# Fitting a minibinder to a Bacteroidota acyltransferase

An arginine marks this site on an acyltransferase from Bacteroidota: it projects from a target helix and hydrogen-bonds to the backbone of the binder, a three-helix protein of 63 residues. All structures and binding outcomes here are computer predictions, not measurements.

Target sequence: MRMLLIYIRNAKYRLNGFFVKLFLLSLGCKVGKNFKCLSIPRFRVLPKKNIQIGDNVTIGYDSIFEITEEGKLILDNQVVIGDRAYISTSSLIHMKFLSGIAENVSIRGTMHQLQKHNPVRLNKNKTKPIILEEDSSIGASSVILMGTHIPKGVFIGANSVVTDRIKLEPYTIYAGSPVKKIKERE

Starting binder: SSELIDIANIFIDFAEKNGLKVTGEEKQKYRESLVAYVLTGDPEAEEFLDRFFDALAAEIRKQ

The two are predicted to dock like this:
């Protein structure tokens, strides 16, 4: 009984991934083998040859992608995107091998500039790349802002805000809003 | 599974409507490959599905 239910769930995830893969391939994107989606993600902007997904990537329930024509999303092999993720940029977001984000994580590579002589929504946008290196992990409900670089082996605790104002050290645990070093991984 | 066969037939029909010439043997292989991939993750089945898509994409670019 338990084995049969797991089998049926995995088949559903592969079928979802198959449809999403065909959709992305038809738009000139790249998608590797064994792609799984727990549900069909929403693409707020139609991709234009600017999404690359490696092998054995899994996308959780109810995720939203907004990769504008100027942006690019690269998910390397074995990347995991948790449920209800929001991933948006007009620049590069690159999640490297074995990196992952938990549920309700927001990755935002673009923001309005804040010069006070215009209302915020009428100011020009600014965008910076976001890189999650190998084995990096983002805890639930965290927000990753433009220009953030998460080095190899970093763990970001839940409910954190990460900006490019602090340089993070590899194999180190950070948490908070804004993040602060908690301790080194052992 | 009859549902997966129906899905396969929809994609085969779409491919033919877009100018891809598909033999009866290739149609049967596509059906079998979709079923095998979805149910087991069979990598050879996935390879066939990928090649089928590549052929379709190339045909569409000609138009």
């Amino acid at each position: 009984m338990r084995m049969l239910l797991i089998y049926i769930r995995n088949a559903k995830y592969r079928l979802n991934g198959f449809f999403v893969k065909l959709f992305l391939l038809s738009l000139g994107c790249k998608v590797g083998k064994n792609f799984k989606c727990l549900s069909i993600p929403r693409f707020r902007v139609l991709p234009k040859k600017n999404i690359q997904i490696g092998d054995n990537v899994t996308i959780g329930y109810d995720s939203i992608f907004e990769i504008t024509e100027e942006g690019k999303l690269i998910l390397d092999n074995q990347v995991v995107i948790g449920d209800r993720a929001y991933i948006s940029t007009s620049s590069l977001i690159h999640m490297k091998f074995l990196s992952g984000i938990a549920e309700n994580v927001s990755i935002r590579g673009t923001m309005h500039q804040l010069q006070k002589h215009n209302p915020v929504r009428l100011n020009k946008n600014k965008t910076k790349p976001i890189i999650l290196e190998e084995d990096s992990s983002i805890g639930a409900s965290s927000v990753i802002l433009m220009g953030t670089h998460i080095p190899k082996g970093v763990f970001i605790g839940a409910n954190s805000v990460v900006t490019d104002r602090i340089k993070l050290e590899p194999y180190t645990i950070y948490a908070g809003s804004p993040v602060k070093k908690i301790k080194e991984r052992e | 599974s009859s549902e997966l066969i129906d899905i396969a037939n929809i994609f085969i029909d779409f491919a033919e409507k877009n100018g891809l010439k598909v033999t009866g043997e290739e149609k049967q292989k596509y059906r079998e490959s979709l079923v095998a991939y979805v149910l087991t993750g069979d990598p050879e089945a996935e390879e066939f599905l990928d090649r089928f898509f590549d052929a379709l994409a190339a045909e569409i670019r000609k138009q």

At the start, the binder's first helix lies against target Leu15, Phe18, Phe19 and Leu22. The end of its second helix meets the arginine, Arg14. Its third helix offers acidic side chains to target Lys21 and Lys33, and an aromatic ring to target Leu22 and Leu25. Every edit is a change to the binder, made on the best design so far and judged against it.

## The hydrophobic face

Trial 1. Is Phe11→Arg with Glu47→Tyr predicted to be harmful or helpful to the complex?

Result: Very harmful. Binder Phe11 normally nestles among target Phe18, Phe19 and Leu22, while binder Glu47 forms a salt bridge with target Lys33. The variant cannot be placed reliably on the target. A charge in a greasy patch and a lost ion pair are both plausible causes, and the starting design is kept.

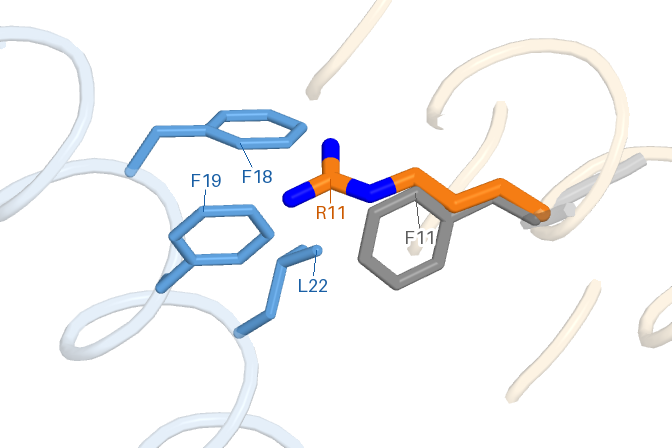
Phe11→Arg, laid onto the earlier pose, with the old side chain gray, the new one orange, and target Phe18, Phe19 and Leu22 blue. Dashes in these pictures mark polar contacts in a single prediction; a bond that most other predictions lack is treated as absent in the text.

Trial 2. What is the expected binding outcome of Ala57→Phe?

Result: Probably improved binding. The alanine makes no lasting contact, whereas the phenylalanine reaches target Ser26. The larger side chain seems to extend the surface covered by the binder's third helix. This edit is carried forward.

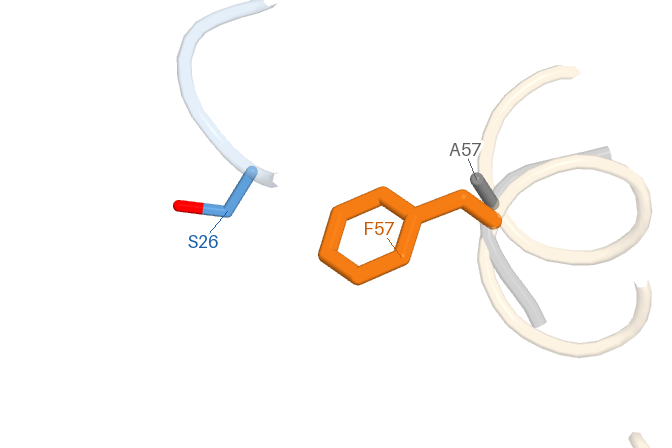
Ala57→Phe beside target Ser26.

Trial 3. Would you estimate that Tyr37→Phe with Phe53→Asp improves, impairs or maintains binding?

Result: It likely impairs binding, by a wide predicted margin. Before the edits, binder Tyr37 leans on target Arg14 and shares a backbone hydrogen bond with it, and binder Phe53 rests on target Leu22 and Leu25. Afterwards no dependable arrangement emerges. Aspartate is a poor helix former and an awkward neighbour for leucines, but the loss of the tyrosine hydroxyl could also contribute. Neither edit is kept.

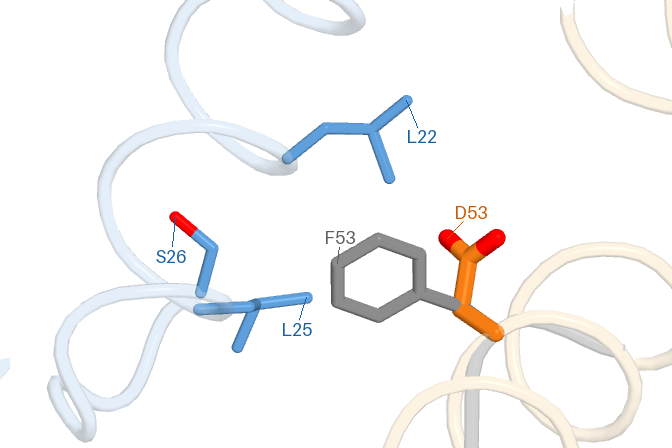
Phe53→Asp, superimposed on the earlier pose, near target Leu22, Leu25 and Ser26.

## The polar edges

Trial 4. Would the variant with Val22→Leu and Thr40→Asn bind less well than the best design so far?

Result: No, it is predicted to bind about as well. Binder position 22, in a loop, has no steady partner on the target in either form. Binder Thr40 only grazes target Arg14, while asparagine there hydrogen-bonds to target Tyr7. Binder Phe53 also trades target Leu25 for Phe18. The new hydrogen bond brings no evident net gain, perhaps because water serves these groups equally well, and the edits are set aside.

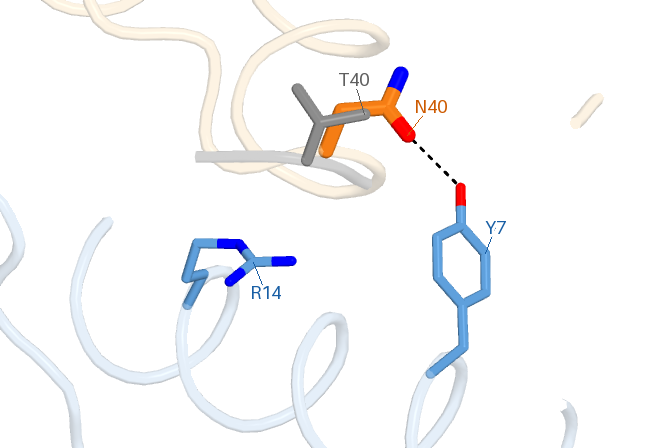
Thr40→Asn with target Tyr7 and Arg14.

Trial 5. Is Glu47→Arg harmful or helpful to the modelled complex?

Result: Strongly harmful. The glutamate pairs with target Lys33, whereas the arginine hardly meets it. Because this edit comes alone, the loss belongs to binder position 47, most likely because attraction to the lysine turns into repulsion. The glutamate stays.

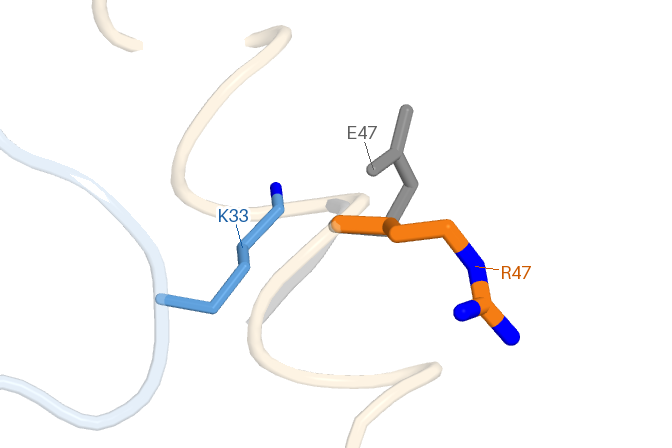
Glu47→Arg next to target Lys33.

Trial 6. What binding outcome is expected from Lys29→Glu with Thr40→Asp?

Result: Probably diminished binding. Binder position 29 has no regular target contact before or after. At binder position 40, a light touch on target Arg14 gives way to a hydrogen bond with target Tyr7, and binder Phe53 picks up target Phe18. These contacts do not explain the decline. Both edits make the binder more negative, so added acidity is evidently no general recipe for this basic site. Both are dropped.

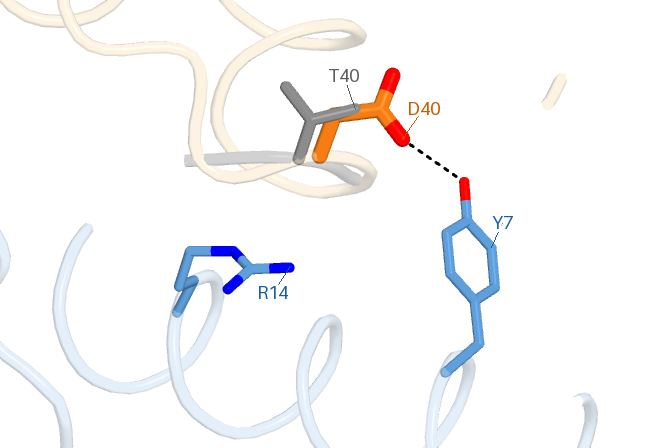
Thr40→Asp with target Tyr7 and Arg14.

Trial 7. By your estimate, does Leu34→Val with Glu46→Asp improve, impair or maintain binding?

Result: It is predicted to impair binding. Valine keeps the leucine's contact with target Phe18. Aspartate, like the glutamate, lies against target Lys33 and hydrogen-bonds to the backbone of target Asn34, but it lacks the salt bridge to target Lys21. Binder Asp50 also loses its bridge to target Lys33.

New packing of binder Tyr37 on target Asn34, and of binder Phe53 on target Phe18, does not make up the difference. Aspartate, one methylene shorter, may be unable to span the target's helix and loop, though the valine could share the blame. Neither edit is retained.

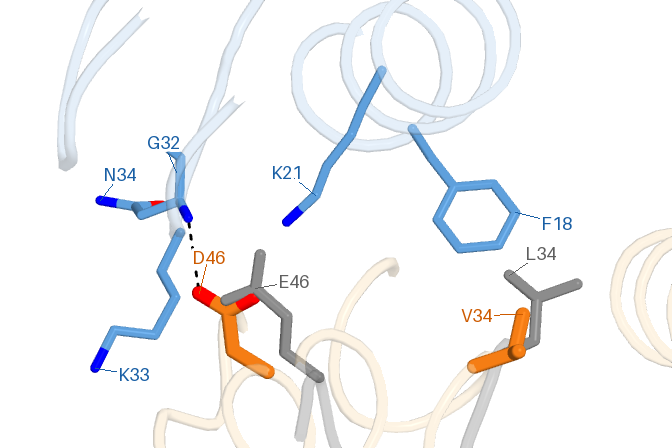
Glu46→Asp and Leu34→Val with target Phe18, Lys21, Lys33 and Asn34.

## Around the target's Phe18

Trial 8. Would the variant with Phe11→Ile and Thr40→Asn bind less well than the best design so far?

Result: No, it is predicted to bind better. Where binder Phe11 touches target Phe18, Phe19 and Leu22, isoleucine keeps only Phe18. Other side chains close in: binder Leu49 and Phe53 gain target Phe18, and binder Phe57 gains target Leu22. Binder Asn40, like the threonine before it, just brushes target Arg14.

A smaller hydrophobic residue may let the third helix settle closer. The neutral outcome with asparagine in trial 4 points towards the isoleucine, but neither edit is tested alone. Both are carried forward.

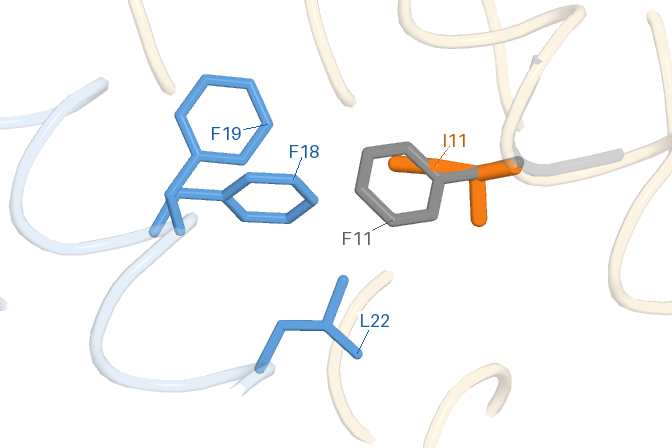
Phe11→Ile with target Phe18, Phe19 and Leu22.

Trial 9. Is Gly41→Tyr with Phe53→Val expected to harm or help the complex?

Result: It is expected to do severe harm. Binder Gly41 scarcely reaches target Arg14, while tyrosine presses against both Arg14 and target Asn34. Binder Phe53 touches target Phe18, Leu22 and Leu25, but valine retains only Leu22, and binder Leu49 loses target Phe18. The binder's loop may need glycine's flexibility, or the β-branched valine may sit badly in its helix. The pair is discarded.

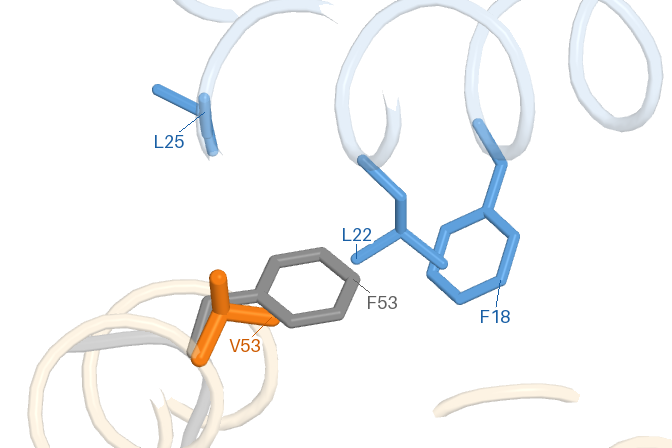
Phe53→Val facing target Phe18, Leu22 and Leu25.

Trial 10. What is the expected effect on binding of Phe53→Met with Phe57→Leu?

Result: Probably unchanged binding. Methionine keeps target Leu22 and Leu25 and gives up Phe18. Binder Phe57 covers target Leu22, Leu25 and Ser26, of which leucine holds only Leu25. Elsewhere, binder Leu39 comes to rest on target Tyr7. Smaller, helix-friendly nonpolar residues appear acceptable as a pair, although a gain at one position could mask a loss at the other. The best design so far is unchanged.

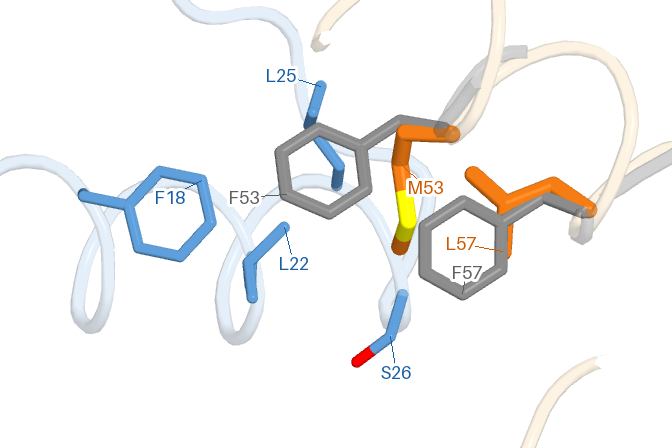
Phe53→Met and Phe57→Leu with target Phe18, Leu22, Leu25 and Ser26.

## Between the target's lysines

Trial 11. Do you estimate that Asn40→Gly with Glu46→Tyr improves, impairs or maintains binding?

Result: It likely impairs binding, and the computed loss is large. Binder Asn40 only skims target Arg14, but binder Glu46 engages target Lys21, Lys33 and the backbone of Asn34. The variant has no trustworthy bound structure from which to read new contacts. Replacing the well-connected carboxylate with a bulky neutral ring is the likelier cause, though glycine may also loosen the second helix. Both edits are rejected.

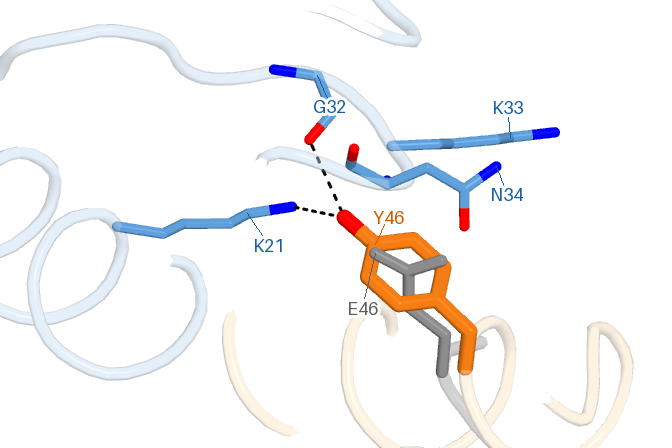
Glu46→Tyr, overlaid on the earlier pose, among target Lys21, Gly32, Lys33 and Asn34.

Trial 12. Would the Glu46→Gly variant bind less well than the best design so far?

Result: Yes, it is predicted to bind far less well. Glycine keeps none of the glutamate's contacts with target Lys21, Lys33 and Asn34, and the bridge from binder Asp50 to target Lys33 disappears too. Binder Phe53 now touches target Lys21 without rescuing the complex. Since the same neighbouring bridge fails in trial 7, the glutamate appears to organize the charged cluster. It stays in place.

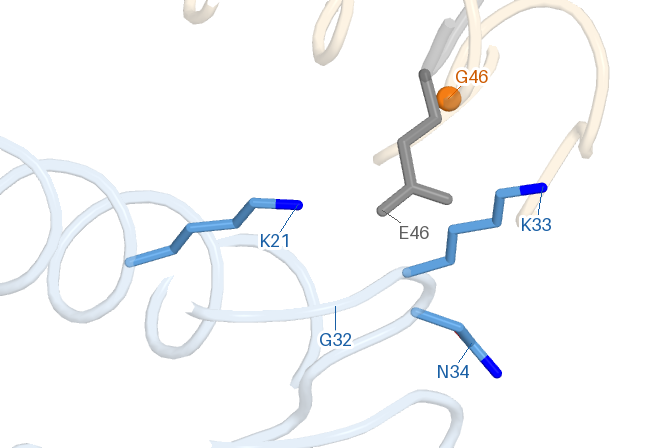
Glu46→Gly among target Lys21, Gly32, Lys33 and Asn34.

## Along the binder's third helix

Trial 13. Is Asp54→Ala harmful or helpful to the predicted complex?

Result: Neither; it is roughly neutral. Neither side chain holds a contact with the target, which suggests that the acids on this helix matter according to the partners they reach. The edit is not adopted.

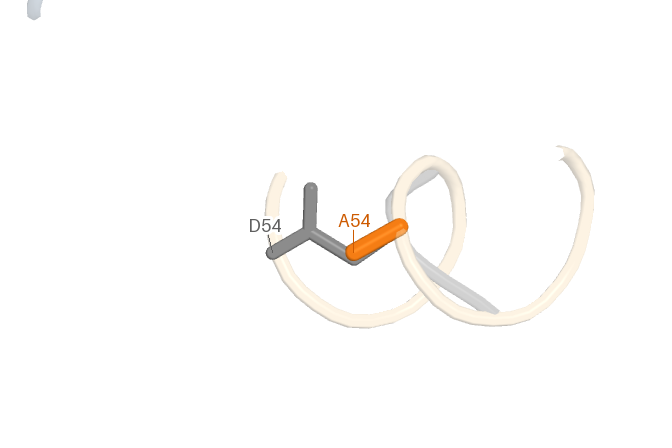
Asp54→Ala, with no target residue near enough to be drawn.

Trial 14. What is the expected binding outcome of Phe53→Ala?

Result: Probably much improved binding. The phenylalanine lies against target Phe18, Leu22 and Leu25, while alanine only just reaches the leucines, so the contacts alone do not account for the gain. Alanine favors helices, unlike the aspartate and valine tried here, and removing the ring may also relieve crowding. The edit is carried forward.

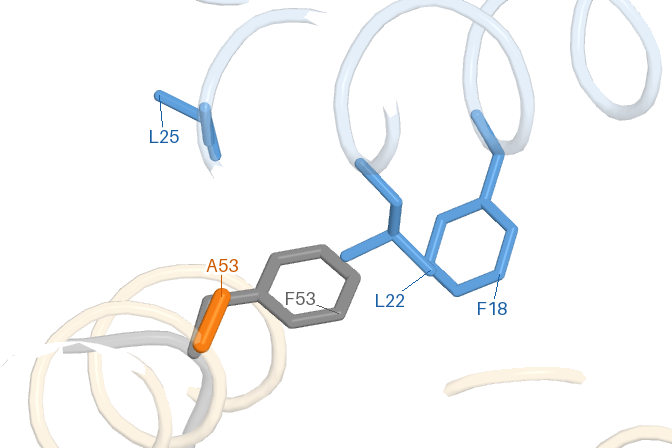
Phe53→Ala facing target Phe18, Leu22 and Leu25.

Trial 15. Would you expect Phe57→Ser to improve, impair or maintain binding?

Result: The prediction is impaired binding. The ring spans target Leu22, Leu25 and Ser26, whereas serine finds no stable contact. A small polar side chain presumably leaves this largely nonpolar patch uncovered, in keeping with trial 2. The phenylalanine is retained.

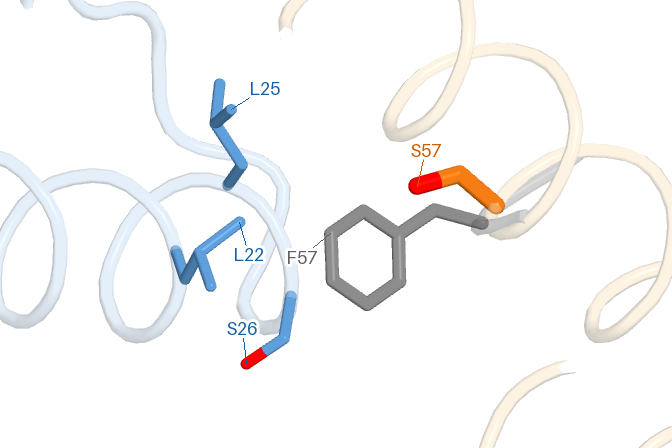
Phe57→Ser near target Leu22, Leu25 and Ser26.

## The whole interface

The best design overall comes from trial 14 and differs from the start by Phe11→Ile, Thr40→Asn, Phe53→Ala and Ala57→Phe. It is predicted to bind far better than the starting design, with a confidently modelled interface.

Final binder: SSELIDIANIIIDFAEKNGLKVTGEEKQKYRESLVAYVLNGDPEAEEFLDRFADALFAEIRKQ

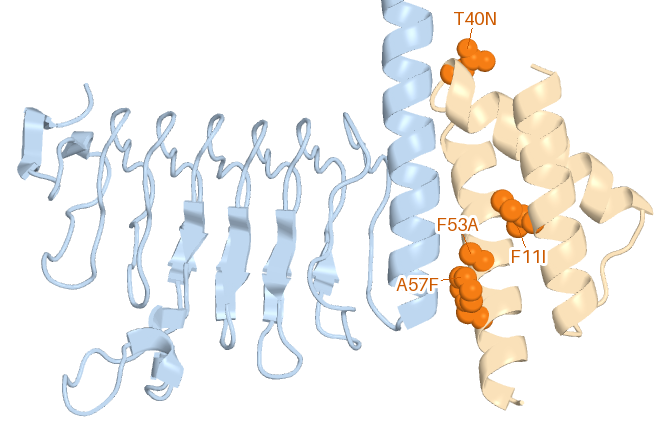
The final complex, with the target pale blue, the binder pale orange and the side chains that differ from the start as orange spheres.

The predictions favor precisely placed acids opposite target Lys21 and Lys33. Single edits support glutamate at binder positions 46 and 47, and binder Asp50, never edited, bridges both lysines. Along the hydrophobic face they favor a large nonpolar residue at binder position 57, alanine at 53 and a nonpolar residue at 11, where isoleucine, paired with Asn40, does best.

In the final model, binder Leu4, Ile7, Leu34, Val38 and Leu49 complete the cover over target Leu15, Phe18 and Phe19. The backbone of binder residues 37 to 39 holds target Arg14, and binder Leu39 and Asn40 hydrogen-bond to target Tyr7, though no trial isolates these roles.

The predictions argue against a positive charge at binder position 47, loss of the glutamate at 46 and a small side chain at 57. On the weaker evidence of paired edits, they also discourage charges at binder positions 11 and 53. More contact is not always better: this target is predicted to prefer bulk at binder position 57 and very little one helical turn earlier.